The target was PTS system fructose-like EIIB component 1 from Escherichia coli O157:H7. Its binding site was a mostly helical surface, with a hydrophobic patch, several charged side chains and a polar loop.

Target sequence: MSKKLIALCACPMGLAHTFMAAQALEEAAVEAGYEVKIETQGADGIQNRLTAQDIAEATIIIHSVAVTPEDNERFESRDVYEITLQDAIKNAAGIIKEIEEMIASEQQ

The starting design, a 73-residue minibinder: SPYYDPEAFPADVKGEIVYYVLYKESPGSDTQKLKKISEKEAEKLIKEQKKDPAKRAKAEQLRKDITEFWKNN

In silico complex, binder last:
């Protein structure tokens, strides 16, 4: 099975920023070889909700958020990498690479 | 086509034209996604997509927000 990356993008006011961050993360994660699932919590509500199975199976969990996500206790047992929406939009590929390097260094 | 109820549009990203599609992954879904696509794929979708004023208005707002983001960042 290929490695799995999940993300949650949350913005209380903006529809576009959540979609843009999700688009950027998905593109970068697919390019890096991940199976991808991304939940958005924007002005239009919660879409593509992450399940307990998704959270348990993930190699990388990213929160690209401007607010504390709804139902955040789902993640309390997992390491989550928190980034801004702007950073996701501008540098998703670099962020994923940094996370991979951190994970690799921890496994040595 | 993998895009249900698509609305494809161009946006100005740092002075270059990048094409996007706002779409659903399945016919009955209320969930919409945004994806970057090629110019060729965008041209095909624009010719084939339904003219739906609400989807066009949402896509126009996304176009403006995308353009404004990259103008300021």
């Amino acid at each position: 099975m290929s490695k799995k990356l999940i993300a949650l993008c949350a913005c209380p006011m903006g529809l576009a920023h959540t979609f843009m961050a999700a688009q950027a993360l998905e593109e970068a994660a697919v390019e890096a070889g991940y199976e991808v699932k991304i939940e958005t919590q924007g002005a239009d509500g919660i879409q593509n909700r992450l399940t307990a199975q998704d959270i348990a199976e993930a190699t990388i969990i990213i929160h690209s958020v401007a607010v504390t996500p709804e139902d955040n206790e789902r993640f309390e047992s997992r390491d989550v990498y928190e980034i801004t929406l702007q950073d996701a939009i501008k540098n998703a590929a670099g962020i994923i690479k940094e996370i991979e390097e951190m994970i690799a260094s921890e496994q040595q | 086509s993998p895009y249900y109820d698509p609305e494809a549009f161009p946006a100005d990203v740092k002075g270059e034209i990048v094409y996007y599609v706002l779409y659903k992954e399945s016919p009955g879904s209320d969930t919409q996604k945004l994806k970057k696509i090629s110019e060729k794929e965008a041209e095909k979708l624009i010719k084939e997509q339904k003219k739906d004023p609400a989807k066009r208005a949402k896509a126009e707002q996304l176009r403006k927000d995308i353009t404004e983001f990259w103008k300021n960042n």

All structures and binding effects here were computed, and confirming them would take experiments. Each mutant was made from and compared with the reference, the best binder up to that point.

## Mutant 1: Tyr20Asn + Lys58Ile

The binder's strand residue Tyr20 grazed target Gln23, while its helical Lys58 lay against target Leu15 and Phe19. Computed binding went down sharply. No reliable bound pose emerged, and either mutation could have been responsible.

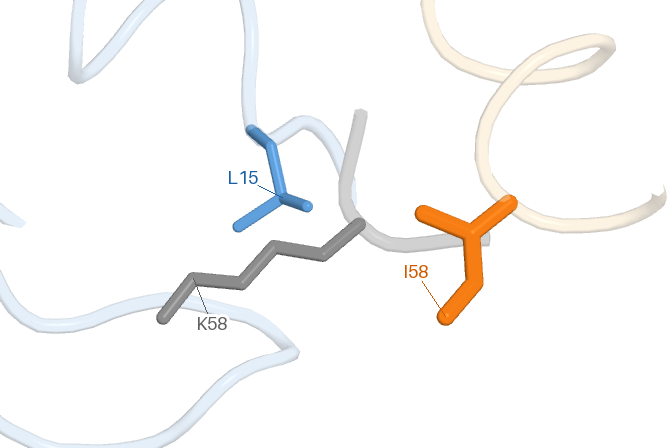
Lys58Ile near target Leu15, with the old binder overlaid on the new pose (old side chain gray, new orange, target blue). Only one of the repeated predictions is pictured each time, with dashes for its possible hydrogen bonds; the text counts only contacts that most of the models share.

## Mutant 2: Trp70Gln

Trp70, on the binder's second helix, rested against target Ile89 and Lys90. This single mutation sent computed binding far down and left no convincing pose. Glutamine probably could not replace the broad indole ring against isoleucine and the hydrocarbon part of lysine.

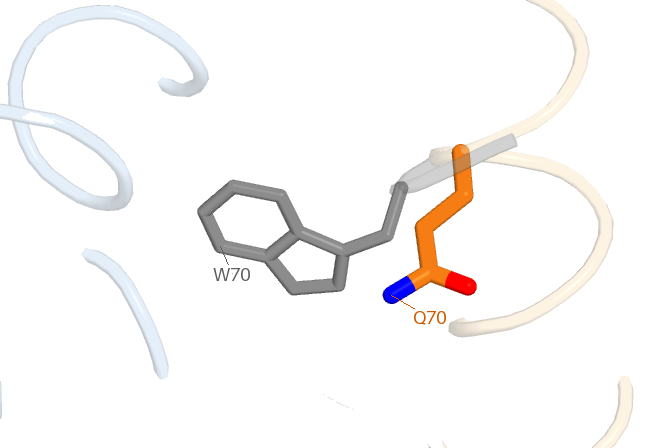
Trp70Gln, with the old binder overlaid on the new pose.

## Mutant 3: Glu16Lys + Asp65Ser

On the binder, strand residue Glu16 had no lasting target contact, and helical Asp65 touched target Ala16. Computed binding hardly moved, so the reference stayed. Lys16 made no steady contact, Ser65 brushed target Ala16 and Met20, and binder Leu22 and Lys36 gained packing against target Phe19 and Glu27, respectively.

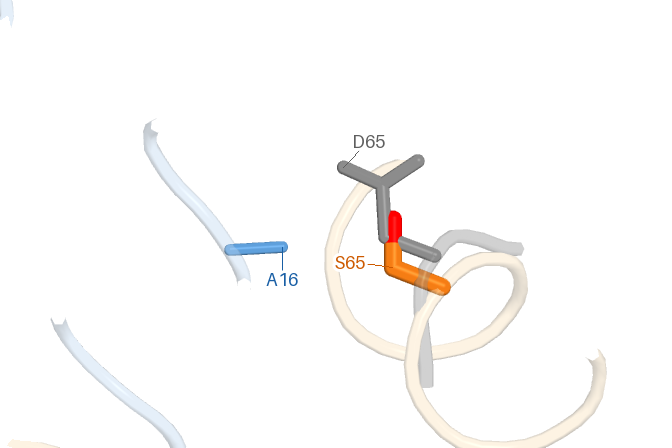
Asp65Ser beside target Ala16.

## Mutant 4: Thr31Ser + Lys36Phe

The binder's loop residue Thr31 skimmed target Gln47 and Asn48. Its strand residue Lys36 leaned on target Gln23 and formed a salt bridge with target Glu27. Computed binding fell steeply, with no dependable pose. Losing the charge pair was a plausible cause, though neither mutation was tested alone.

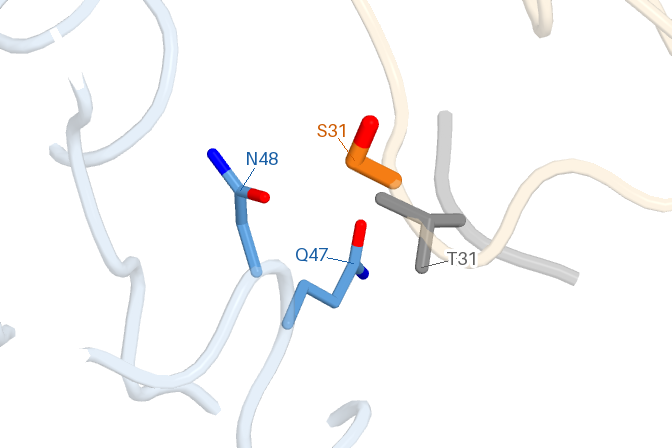
Thr31Ser with target Gln47 and Asn48.

## Mutant 5: Gln32Thr + Phe69Gln

Binder Gln32, in a loop, made a backbone hydrogen bond to target Gln47, while helical Phe69 nestled among target Met20, Gln86, Ile89 and Lys90. A large drop in computed binding followed, and the binder could not be placed reliably. A polar amide likely suited that largely greasy patch poorly, although Gln32Thr may have contributed.

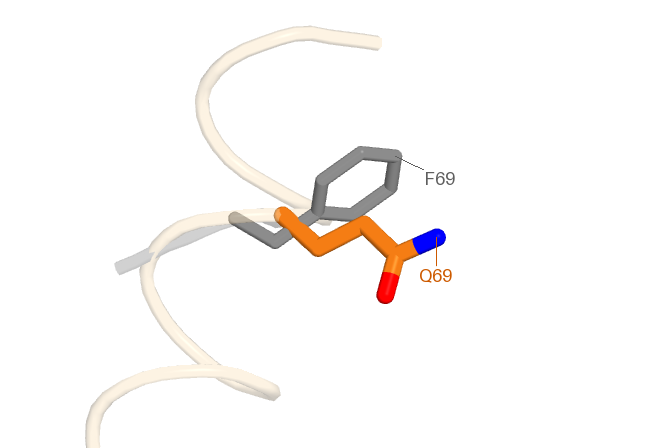
Phe69Gln, with the old binder superimposed on the new pose.

## Mutant 6: Lys36Tyr + Asn73Asp

Binder Lys36 met target Gln23 and Glu27, and the terminal Asn73 touched target Lys90. Computed binding went far down, leaving no trustworthy pose. As in mutant 4, an aromatic ring had replaced Lys36, again suggesting, without proving, that its salt bridge mattered.

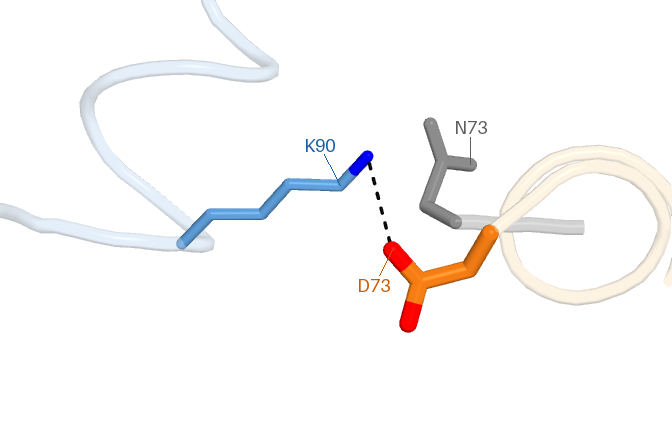
Asn73Asp beside target Lys90.

## Mutant 7: Lys55Leu + Asp65Ser

In the binder's second helix, Lys55 had no stable target contact and Asp65 rested on target Ala16. Computed binding went up, making this the new reference.

Leu55 also lacked a steady partner, Ser65 grazed target Ala16 and Met20, and binder Leu22 settled against target Phe19. Mutant 3 showed these contacts without a gain, so they did not explain it. Leucine may have stabilized the helix, but Lys55Leu was never tested alone.

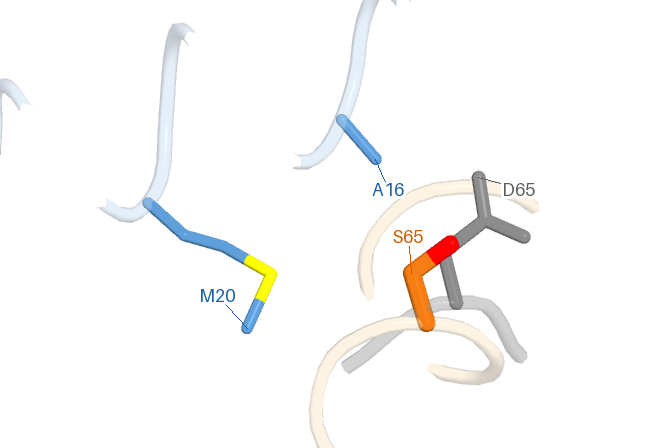
Asp65Ser with target Ala16 and Met20.

## Mutant 8: Leu22Ile

Leu22, on the binder's second strand, now touched target Phe19. The swap left computed binding about level and was not kept. Isoleucine met the same ring, suggesting either hydrophobic shape would serve, and binder Thr31 gained a backbone hydrogen bond to target Gln47.

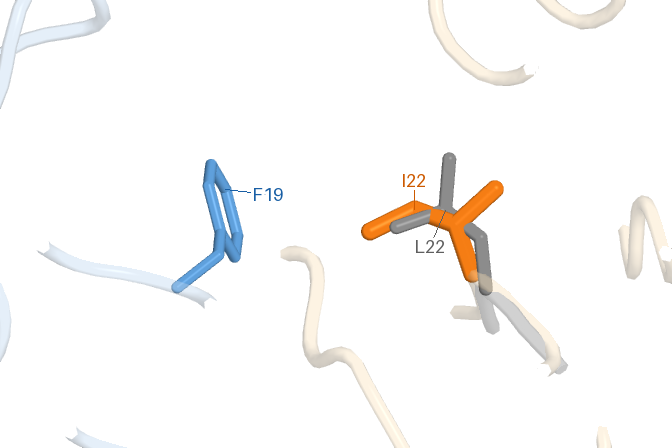
Leu22Ile beside target Phe19.

## Mutant 9: Thr31Gln

Binder Thr31 made only glancing contact with target Gln47 and Asn48. With glutamine there, computed binding rose, and the mutant became the reference. Gln31 lay against target Gln47 and hydrogen-bonded to the backbone of target Asn48. The longer side chain probably spanned a gap between the loops that threonine could not.

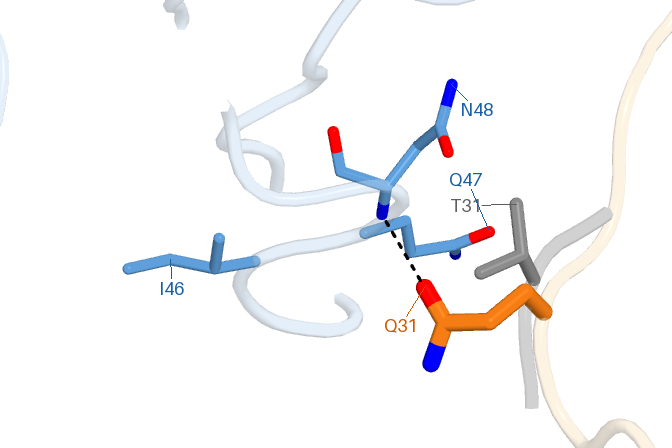
Thr31Gln with target Ile46, Gln47 and Asn48.

## Mutant 10: Gln31Tyr + Gln61Ala

Binder Gln31 engaged target Gln47 and Asn48, while helical Gln61 just reached target Leu15. Computed binding was essentially unchanged, and the reference stood.

Tyr31 contacted both target loop residues and hydrogen-bonded to the backbone of target Ile38. Ala61 had no steady contact, and binder Gln32 lost its backbone bond to target Gln47, so gains and losses may have cancelled.

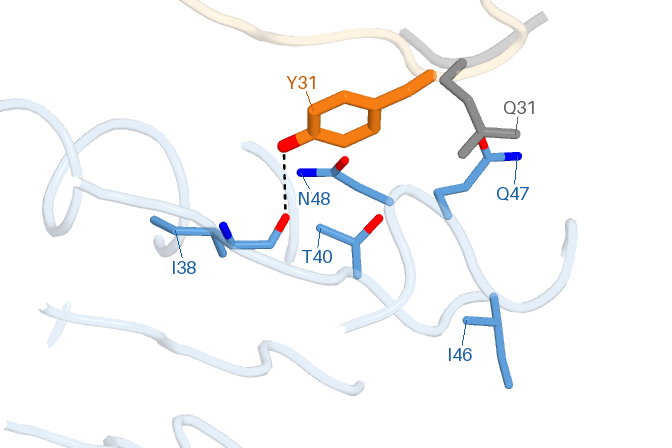
Gln31Tyr among target Ile38, Thr40, Ile46, Gln47 and Asn48.

## Mutant 11: Gln32Glu

In the reference, Gln32 touched target Phe19 and bonded through its backbone to target Gln47. Computed binding went down. Glu32 kept both contacts but brought a negative charge close to target Asp44, making repulsion the likely cause. Binder Leu22 and Lys58 also lost contact with target Phe19.

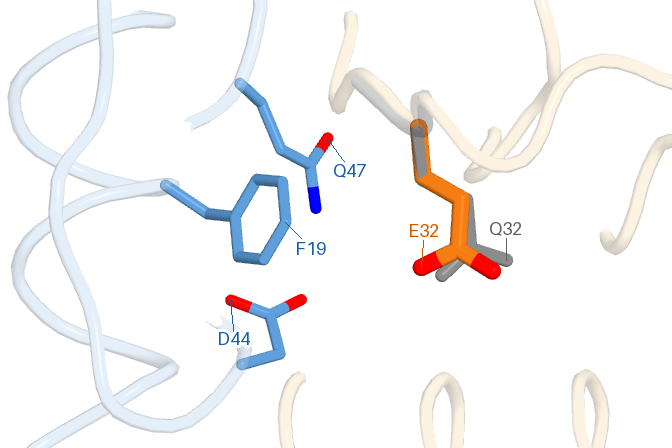
Gln32Glu with target Phe19, Asp44 and Gln47.

## Mutant 12: Lys58Phe + Leu62Met

On the binder's second helix, Lys58 lay against target Leu15 and Phe19 and now formed a salt bridge with target Asp44. Nearby Leu62 covered target Ala16 and Phe19. Computed binding held steady, and neither mutation was carried forward.

Met62 kept leucine's partners, whereas Phe58 retained only target Phe19. Binder Gln31 gained a hydrogen bond to the backbone of target Ile46, but binder Gln32 lost its bond to target Gln47, and binder Trp70 its contact with target Lys90. Preserved hydrophobic packing may have cushioned those losses.

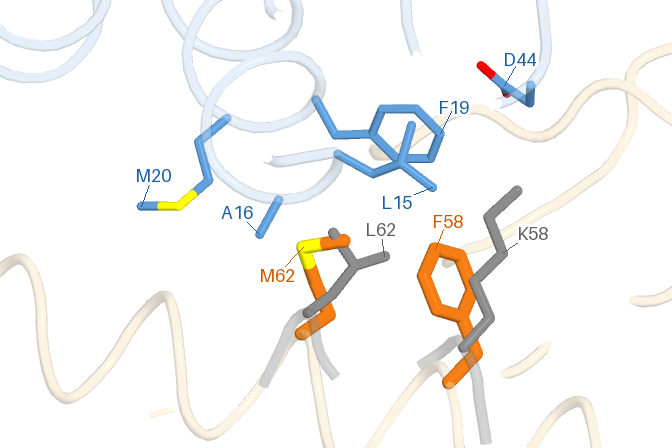
Lys58Phe + Leu62Met with target Leu15, Ala16, Phe19, Met20 and Asp44.

## Mutant 13: Lys33Tyr

Lys33, on the binder's third strand, formed a salt bridge with target Glu26. Tyrosine brought computed binding down. The ring lay against target Asn48 instead, and binder Trp70 lost contact with target Ile89. New contacts from binder Tyr20 to target Gln23 and binder Asp30 to target Gln47 apparently could not make up for the missing charge pair.

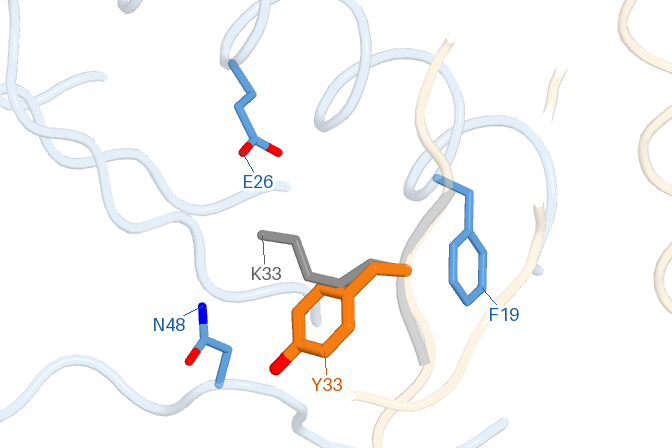
Lys33Tyr with target Phe19, Glu26 and Asn48.

## Mutant 14: Gln61Met + Phe69Thr

Binder Gln61 brushed target Leu15, and binder Phe69 sat among target Met20, Gln86, Ile89 and Lys90. Computed binding plunged, and no credible pose remained. Together with mutant 5, this suggested that position 69 needed a large hydrophobic group, though both mutants carried a second mutation.

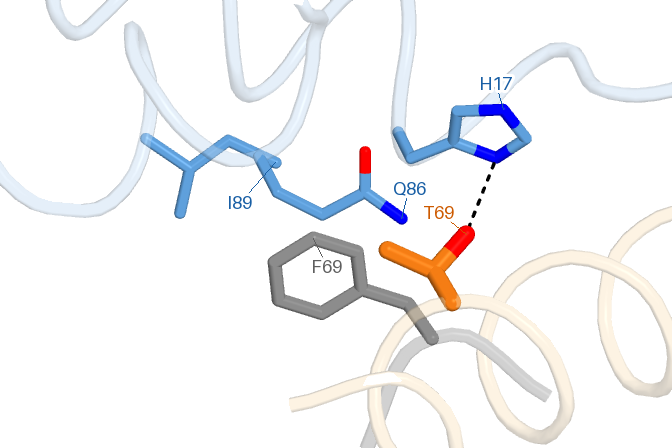
Phe69Thr near target His17, Gln86 and Ile89, with the old binder overlaid on the new pose.

## Mutant 15: Tyr23Phe + Gln31Tyr

The binder's strand residue Tyr23 had no persistent target contact, while its Gln31 touched target Gln47 and bonded to the backbone of target Asn48. Computed binding went up slightly, and both mutations were kept.

Phe23 made no steady contact either, and Tyr31 rested against target Gln47 and Asn48 without the hydrogen bond. These contacts did not clearly explain the gain, and with neither mutation isolated, the credit stayed uncertain.

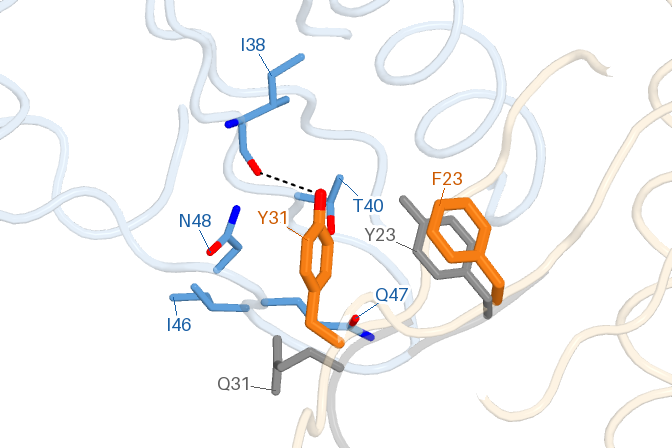
Tyr23Phe + Gln31Tyr with target Ile38, Thr40, Ile46, Gln47 and Asn48.

## What the predictions favored

The best design was mutant 15, carrying Tyr23Phe + Thr31Tyr + Lys55Leu + Asp65Ser relative to the start. Its computed binding was far above the starting design's, and its interface was predicted with moderate confidence.

Final sequence: SPYYDPEAFPADVKGEIVYYVLFKESPGSDYQKLKKISEKEAEKLIKEQKKDPALRAKAEQLRKSITEFWKNN

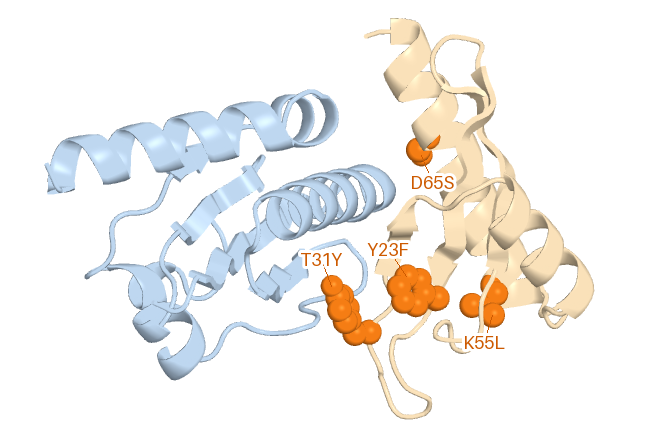
The final complex, with the target pale blue, the binder pale orange and side chains that differ from the start as orange spheres.

The predictions favored a binder with a hydrophobic center. Its Leu34, Leu62 and Ile66 covered the area around target Phe19 and Met20, while the aromatic Phe69 and Trp70 lay against target Ile89 and Lys90. They also favored lysines at binder positions 33 and 36, opposite target Glu26 and Glu27, and a longer side chain at 31, glutamine or tyrosine, to reach target Gln47 and Asn48.

Binder positions 22, 58 and 62 tolerated hydrophobic replacements that kept contact with target Phe19. The changes to avoid, by these predictions, were smaller polar residues at binder position 70 and probably 69, aromatic rings in place of the lysine at 33 and probably 36, and a negative charge at 32, beside target Asp44.